# Shaping a minibinder against Skp

The target is the outer membrane chaperone Skp from Cytophagales.

Target sequence: MKKITYILLMVICAGFASNVQAQTSPNVRFIDVQYVAAQLPAFKKAQTDLQAFNKLLTDELKKKQTELQKKFESYQKEAQTLSDLVRASREQELGRLRQELIKFQQTSQQQSTQKEQQLLAPIFKSITTNVEAYSKEKQIDFVLQKDRLVYDTEALNISDDILRKMGVTPKKTTPKGSENKK

Starting binder sequence: SSSDEADFRRLMRLFFELLDAIMKGDSPREVRRLMDEYMRALANSSFDPDPETKEAMQSRLRAYQRS

Predicted structure:
């Protein structure tokens, strides 16, 4: 009776120990999305396209500012010889043009933000799609963004692997002196 | 009047300085200093700020500081 009882307890304890060793830790990696994005040809083109778009907006804003400034300079030269009624009318017109310029700049800022989102959204979606495919291939359970981590180890960084999967050779091995005074 | 004319000239000068600072990408600190100076000049003049103009300028300052 007691010998059979000890054998059953030994089997039960062995089963519990096996359960603990059968569990696996989640397979976790991290990615530096900005580092990956910055090296993509599509991201470089998007930055160039955004700069060109913003230059068009900035150039138009400068033109409008210059036109208003010329009208203000004419007002300053003439104001001493104008009647109070005519001077006040000119001031009201300049005030109205100032308000229109404020509205144009606000609209331009909104258009710039929208353009940036339109240009970048498909690029980040492409990165996410490749991270998902790579994770399924490598049986990775979670991929965390590097900028959300207090600590990480380089051995878990898949950024260069994602770049290679996307057809890009990672450039972090490039010597710093390559941009010397050109 | 002469006081109103001087107030208007100061207001327009400050507006152009503020706008130029925003377009050059000056520091948020410098843009805030110029915005505060412009808003004080507007409040002390006979040219009361309409709420939409005031909100639009403050909105651009917030957007500039985020970029």
């Amino acid at each position: 009776m007691k010998k059979i009882t000890y054998i059953l307890l030994m089997v039960i304890c062995a089963g519990f120990a096996s359960n603990v060793q059968a569990q696996t830790s989640p397979n976790v990696r991290f990615i530096d999305v900005q580092y990956v994005a910055a090296q993509l040809p599509a991201f470089k083109k998007a930055q160039t396209d955004l700069q060109a778009f913003n230059k068009l907006l900035t150039d138009e804003l400068k033109k409008k500012q210059t036109e208003l400034q010329k009208k203000f300079e004419s007002y300053q030269k003439e104001a001493q010889t104008l009647s109070d009624l005519v001077r006040a009318s000119r001031e009201q017109e300049l005030g109205r043009l100032r308000q229109e310029l404020i509205k144009f700049q606000q609209t331009s800022q909104q258009q710039s933000t929208q353009k940036e989102q339109q240009l970048l959204a498909p690029i980040f979606k492409s990165i996410t799609t490749n991270v998902e495919a790579y994770s399924k291939e490598k049986q990775i359970d979670f991929v965390l963004q590097k900028d959300r981590l207090v600590y990480d180890t380089e051995a878990l960084n898949i950024s260069d692997d994602i770049l290679r999967k996307m057809g890009v050779t990672p450039k972090k091995t490039t010597p710093k002196g390559s941009e010397n005074k050109k | 009047s002469s006081s109103d004319e001087a107030d208007f000239r100061r207001l327009m000068r400050l507006f152009f300085e503020l706008l130029d600072a925003i377009m050059k990408g000056d520091s948020p600190r410098e843009v805030r200093r110029l915005m505060d100076e412009y808003m004080r000049a507007l409040a002390n003049s006979s040219f009361d700020p309409d709420p939409e103009t005031k909100e639009a300028m403050q909105s651009r300052l917030r957007a500039y500081q985020r970029s």

All structures and binding effects here are a prediction model's presumably reasonable guesses, not measurements.

## The face of helix 1

Trial 1. In the starting sequence, our working design, binder F15 rests against target R98, L101 and I102. Would F15→M make the binder better?

Result: Probably not; predicted binding is far worse. The model cannot place the variant reliably, suggesting that this design depends on the ring's broad surface.

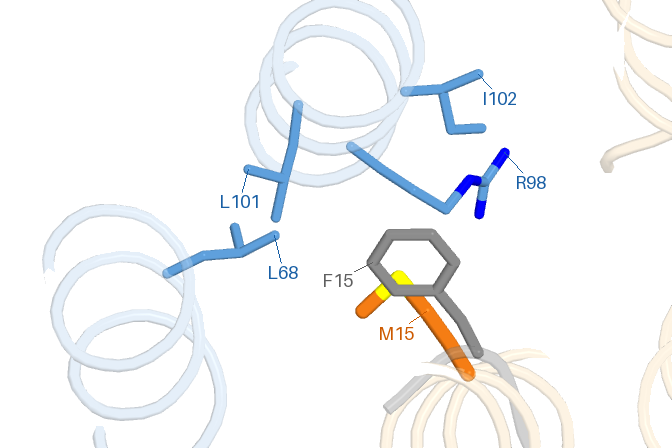
F15→M overlaid on the earlier pose near L68, R98, L101 and I102, with the old side chain gray, the new one orange and target residues blue. In every panel, a dashed line is a polar contact in that particular model; only those that persist from model to model count as bonds in the text.

Trial 2. Binder F16 lies against target Q65, L68, Q69 and F72, while T53 in helix 3 grazes target Q99 and I102. Tighter or looser binding after F16→E/T53→P?

Result: Much looser, the model predicts, with no dependable pose. Burying a charge beside L68 and F72 could be costly, as could putting proline in a helix.

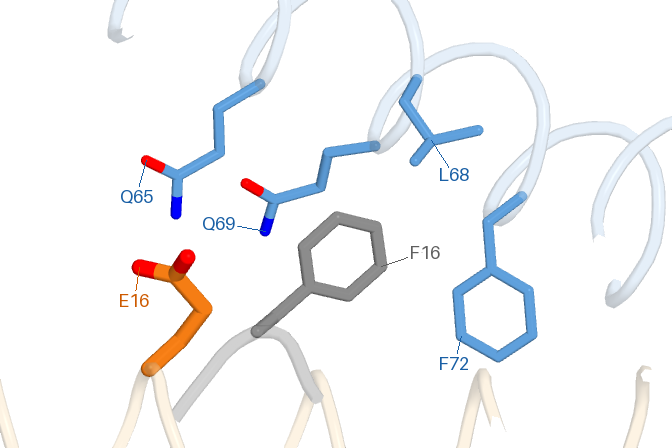
F16→E overlaid on the earlier pose near target Q65, L68, Q69 and F72.

Trial 3. Binder F8 nestles among target F72, Y75, E91 and L94. How does F8→Y stack up against the working design?

Result: Far behind in predicted binding, and its placement is uncertain. Tyrosine adds only a hydroxyl, which may lack room or a hydrogen-bond partner here.

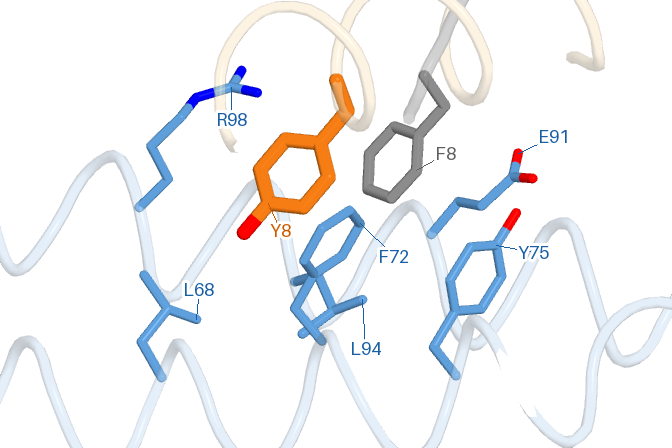
F8→Y overlaid on the earlier pose near target F72, Y75, E91 and L94.

Trial 4. Binder L19 touches target L61, Q65 and L101. Does binding get worse or better with L19→F?

Result: Worse, by the prediction. No reliable pose emerges; perhaps the rigid ring is too large for the space leucine fills.

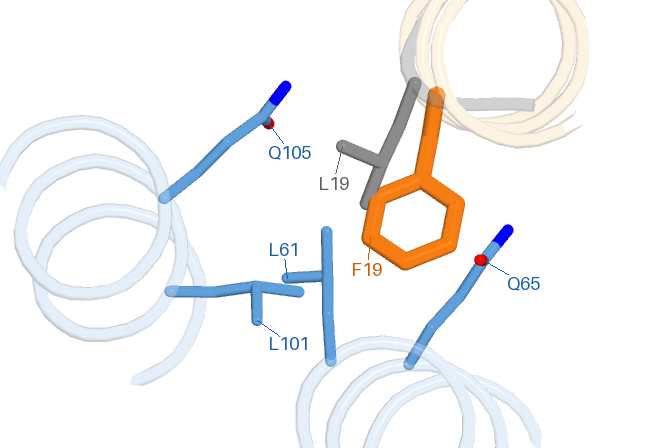
L19→F overlaid on the earlier pose near target L61, Q65 and L101.

Trial 5. Binder F8 sits by target F72, Y75, E91 and L94, and A56 in helix 3 brushes target I102 and Q106. Does F8→Y/A56→V make the binder less sticky?

Result: Yes, it is predicted to be much less sticky, without a settled pose. F8→Y alone was already damaging, so valine need not be to blame, but it offers no rescue.

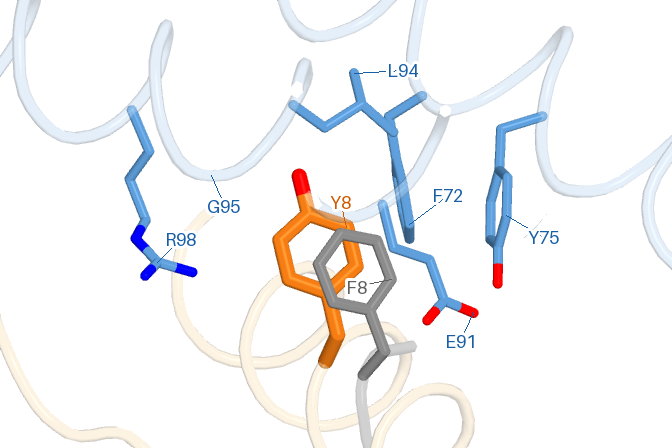
F8→Y overlaid on the earlier pose near target F72, Y75, L94 and R98.

Trial 6. Binder M23, late in helix 1, meets target L61 and K62. Would M23→I improve the binder?

Result: Probably, yes; predicted binding improves, and I23 joins the working design. It touches the same two residues, while binder T53 settles against target I102. The stiffer, branched side chain may fit this edge more snugly.

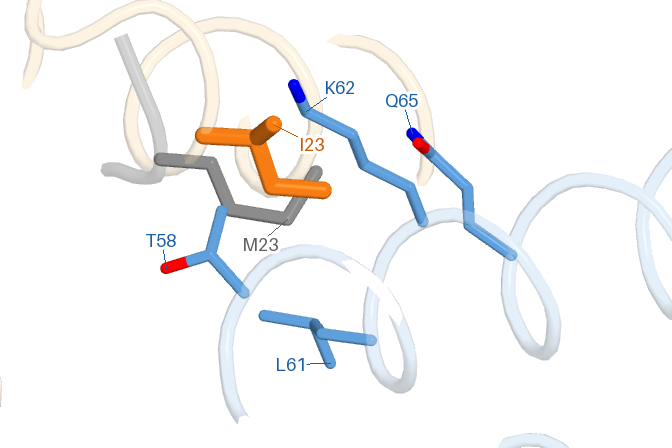
M23→I beside target T58, L61, K62 and Q65.

## Helices 2 and 3 and the patch around target F72

Trial 7. Binder Y38 in helix 2 only skims target R98 and I102, and E52 in helix 3 skims target K103 and Q106. Tighter or looser after Y38→F/E52→D?

Result: Far looser in the prediction, with no trustworthy pose. Such light contacts explain little. The lost hydroxyl is a suspect, since Y38 hydrogen-bonds to R98 in the starting design, but two residues change together.

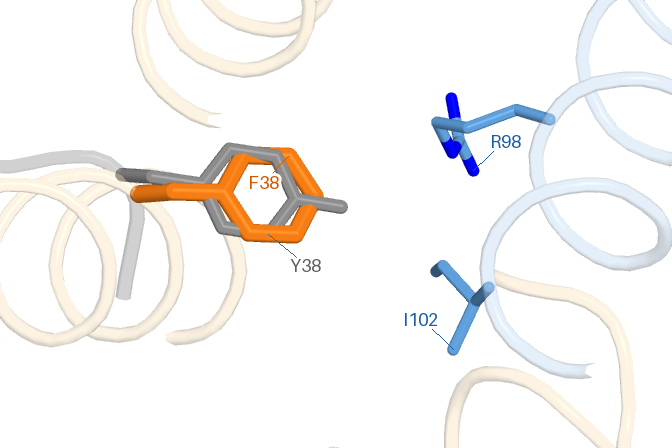
Y38→F beside target R98 and I102.

Trial 8. Binder F16 contacts target Q65, L68, Q69 and F72, with a backbone hydrogen bond to Q65. Binder D48, in a loop, has no lasting partner, and A56 touches target Q106. How does F16→L/D48→E/A56→W compare with the working design?

Result: Ahead on predicted binding, so all three mutations are kept. L16 retains L68, Q69 and F72 but loses Q65, and E48 stays unengaged. W56 spreads over I102 and Q106 and hydrogen-bonds to Q105. Binder M12 gains target L94 and R98, while binder L11, M57 and R60 lose contacts. Tryptophan's larger surface plausibly helps, though no mutation is isolated.

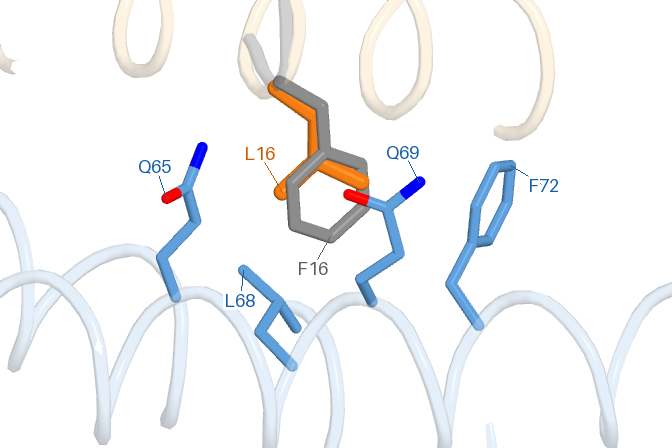
F16→L beside target Q65, L68, Q69 and F72.

Trial 9. Binder Y38 is in only faint contact with target R98. Is binding worse or better with Y38→I?

Result: Much worse, the model expects, and it finds no firm pose. Both replacements tried here remove the hydroxyl, so Y38 may help position R98 or support the binder's fold.

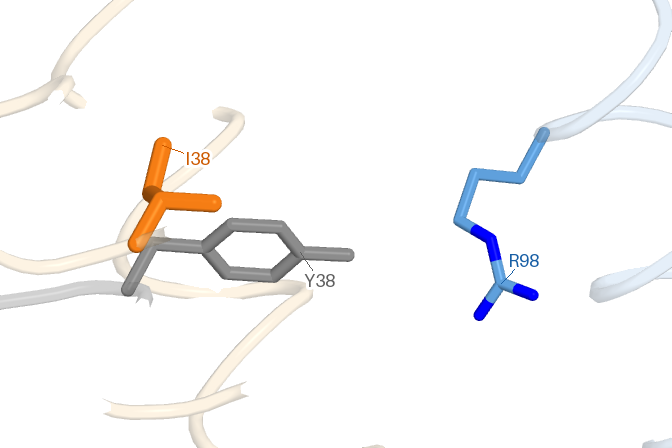
Y38→I overlaid on the earlier pose near target R98.

Trial 10. Binder L16 leans on target L68, Q69 and F72. Does the binder become less sticky with L16→Y?

Result: Yes, predicted binding falls sharply and the pose becomes unreliable. Phenylalanine fitted here in earlier designs, so the hydroxyl is a likelier problem than the ring alone.

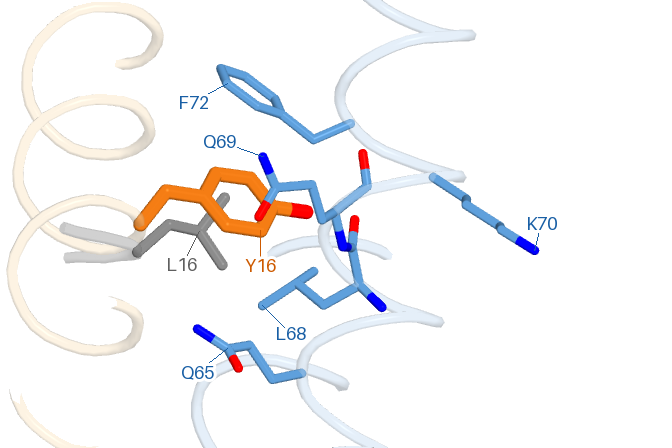
L16→Y overlaid on the earlier pose near target Q65, L68, Q69 and F72.

Trial 11. Binder E5, early in helix 1, forms a salt bridge with target R87 but lies near the like-charged E91. Binder L16 touches target L68, Q69 and F72. Would E5→R/L16→F make the binder better?

Result: Probably not; the prediction is worse. R5 now faces R87 with the same charge. F16 regains the backbone hydrogen bond to Q65, but binder M12 loses target L94 and R98, and binder F15 loses target L68. Repulsion, disturbed packing or both could be responsible.

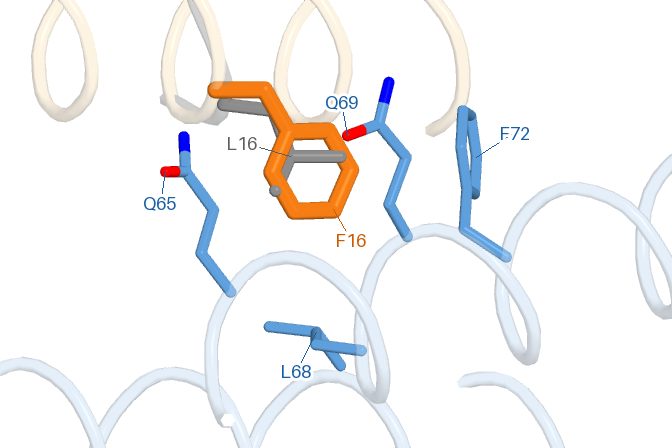
L16→F beside target Q65, L68, Q69 and F72.

Trial 12. Binder M12, in the middle of helix 1, reaches target L68, F72, L94 and R98. Tighter or looser after M12→F?

Result: Much looser, as modelled. F12 keeps all four partners, yet neighboring F15 loses target L68 and L101. The ring probably crowds a space to which flexible methionine can adapt.

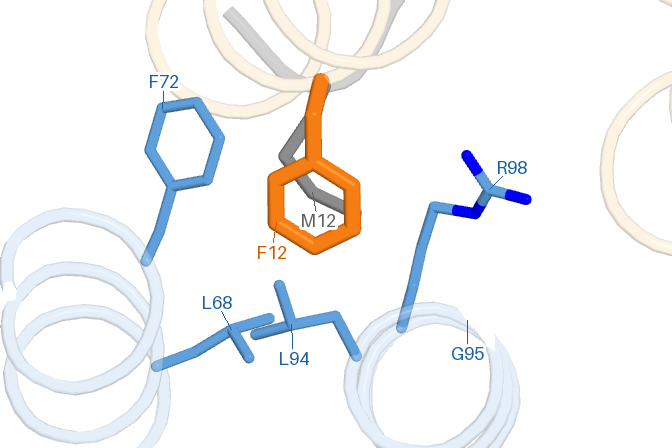
M12→F among target L68, F72, L94 and R98.

## Around target R98 and the polar rim

Trial 13. Binder F15 covers target L68, R98, L101 and I102, while F47 in the loop has no persistent contact. Where does F15→M/F47→E stand against the working design?

Result: Ahead in predicted binding, and both mutations are carried forward. M15 touches only R98 and I102, while E47 forms a salt bridge with R98 and a hydrogen bond with Q99. Binder F8, L11 and L16 gain contacts, and E5, D20 and D50 lose some. F15→M alone hurt badly in trial 1, so the new charge pair may compensate, or the intervening mutations may have changed what fits.

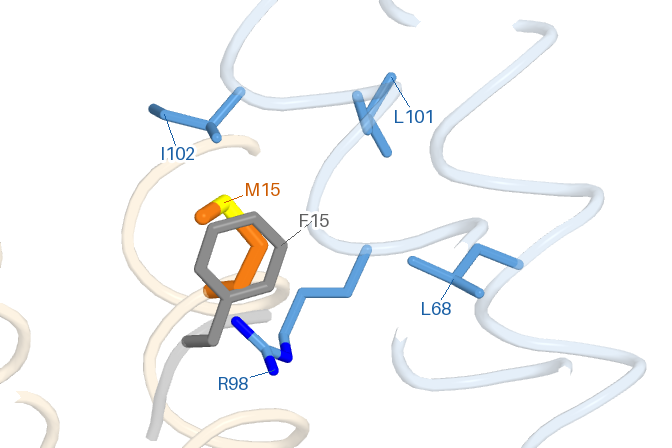
F15→M beside target L68, R98, L101 and I102.

Trial 14. Binder E5 pairs with target R87, M15 touches target R98 and I102, and S59 in helix 3 has no regular partner. Does binding get worse or better with E5→S/M15→F/S59→F?

Result: Worse, according to the model. S5 trades the salt bridge for hydrogen bonds to R87 and E91, F15 recovers L68 and L101, and F59 reaches Q109. However, binder F8 loses target F72, L11 loses R98 and L16 loses packing with Q65. Helix 1 may sit less well, though the responsible mutation is unclear.

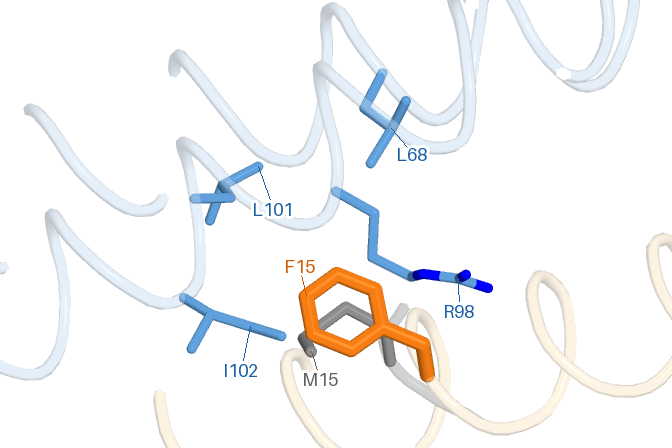
M15→F beside target L68, R98, L101 and I102.

Trial 15. Binder L16 contacts target Q65, L68, Q69 and F72. In helix 3, E52 forms a salt bridge with target K103, and R60 touches target Q109. Is the binder less sticky with L16→N/E52→N/R60→Y?

Result: Yes, far less in the prediction, which yields no credible pose. A polar side chain at position 16 is again a suspect, but losing the salt bridge or replacing R60 could contribute.

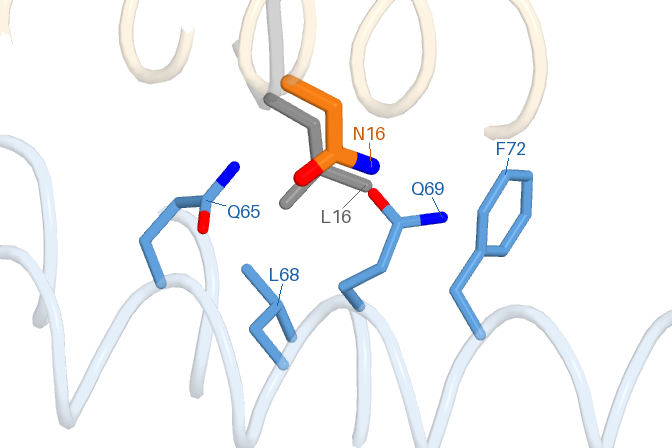
L16→N overlaid on the earlier pose near target Q65, L68, Q69 and F72.

Trial 16. Binder E5 and E52 form salt bridges with target R87 and K103 respectively, while K24 in helix 1 has no steady partner. Would E5→S/K24→E/E52→D improve the binder?

Result: Probably not; predicted binding looks unchanged, and the working design stays. S5 hydrogen-bonds to E91, E24 brushes K62, and D52 grazes K103 and Q106. Both salt bridges seem dispensable, unless gains offset their loss. This also shifts suspicion toward Y38→F in trial 7.

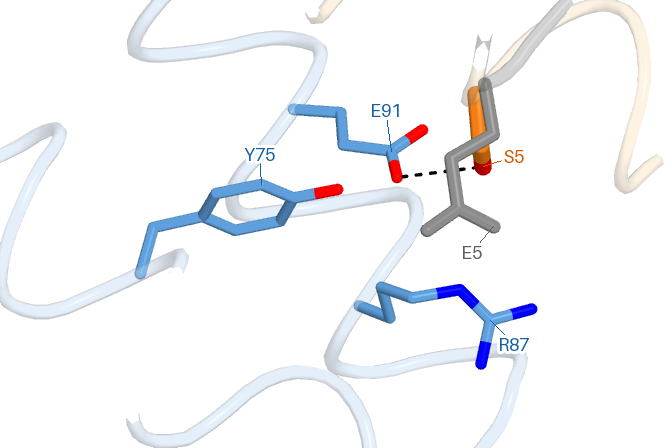
E5→S beside target Y75, R87 and E91.

## The whole interface

The best design comes from trial 13 and carries F15→M/F16→L/M23→I/F47→E/D48→E/A56→W. Its modelled interface is confident, and its predicted binding is far better than the starting design's.

Final binder sequence: SSSDEADFRRLMRLMLELLDAIIKGDSPREVRRLMDEYMRALANSSEEPDPETKEWMQSRLRAYQRS

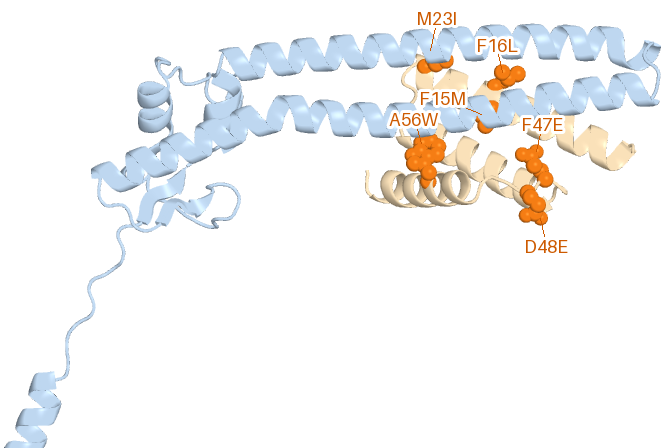
The final complex, with the target pale blue, the binder pale orange and side chains that differ from the start as orange spheres.

The predictions favor a closely fitted nonpolar stripe on binder helix 1, facing target L61, L68, F72, L94 and L101. It consists of phenylalanine at 8, flexible methionine at 12, leucine at 16 and 19, and isoleucine at 23. Position 15 depends on context, with methionine favored only in a later design that also has E47.

Beside this stripe, the model favors tyrosine at binder position 38 and glutamate at 47, both facing target R98, and tryptophan at 56 across target I102 and Q105 to Q109. The mutations at 16, 47 and 56 were favored in combinations, so their individual value is uncertain. The outlying salt bridges from binder positions 5 and 52 appear more negotiable.

The predictions argue against tyrosine at 8 or 16, phenylalanine at 12 or 19, and replacing Y38. Less directly, they discourage polar or charged side chains at 16 and a positive charge at 5, next to target R87.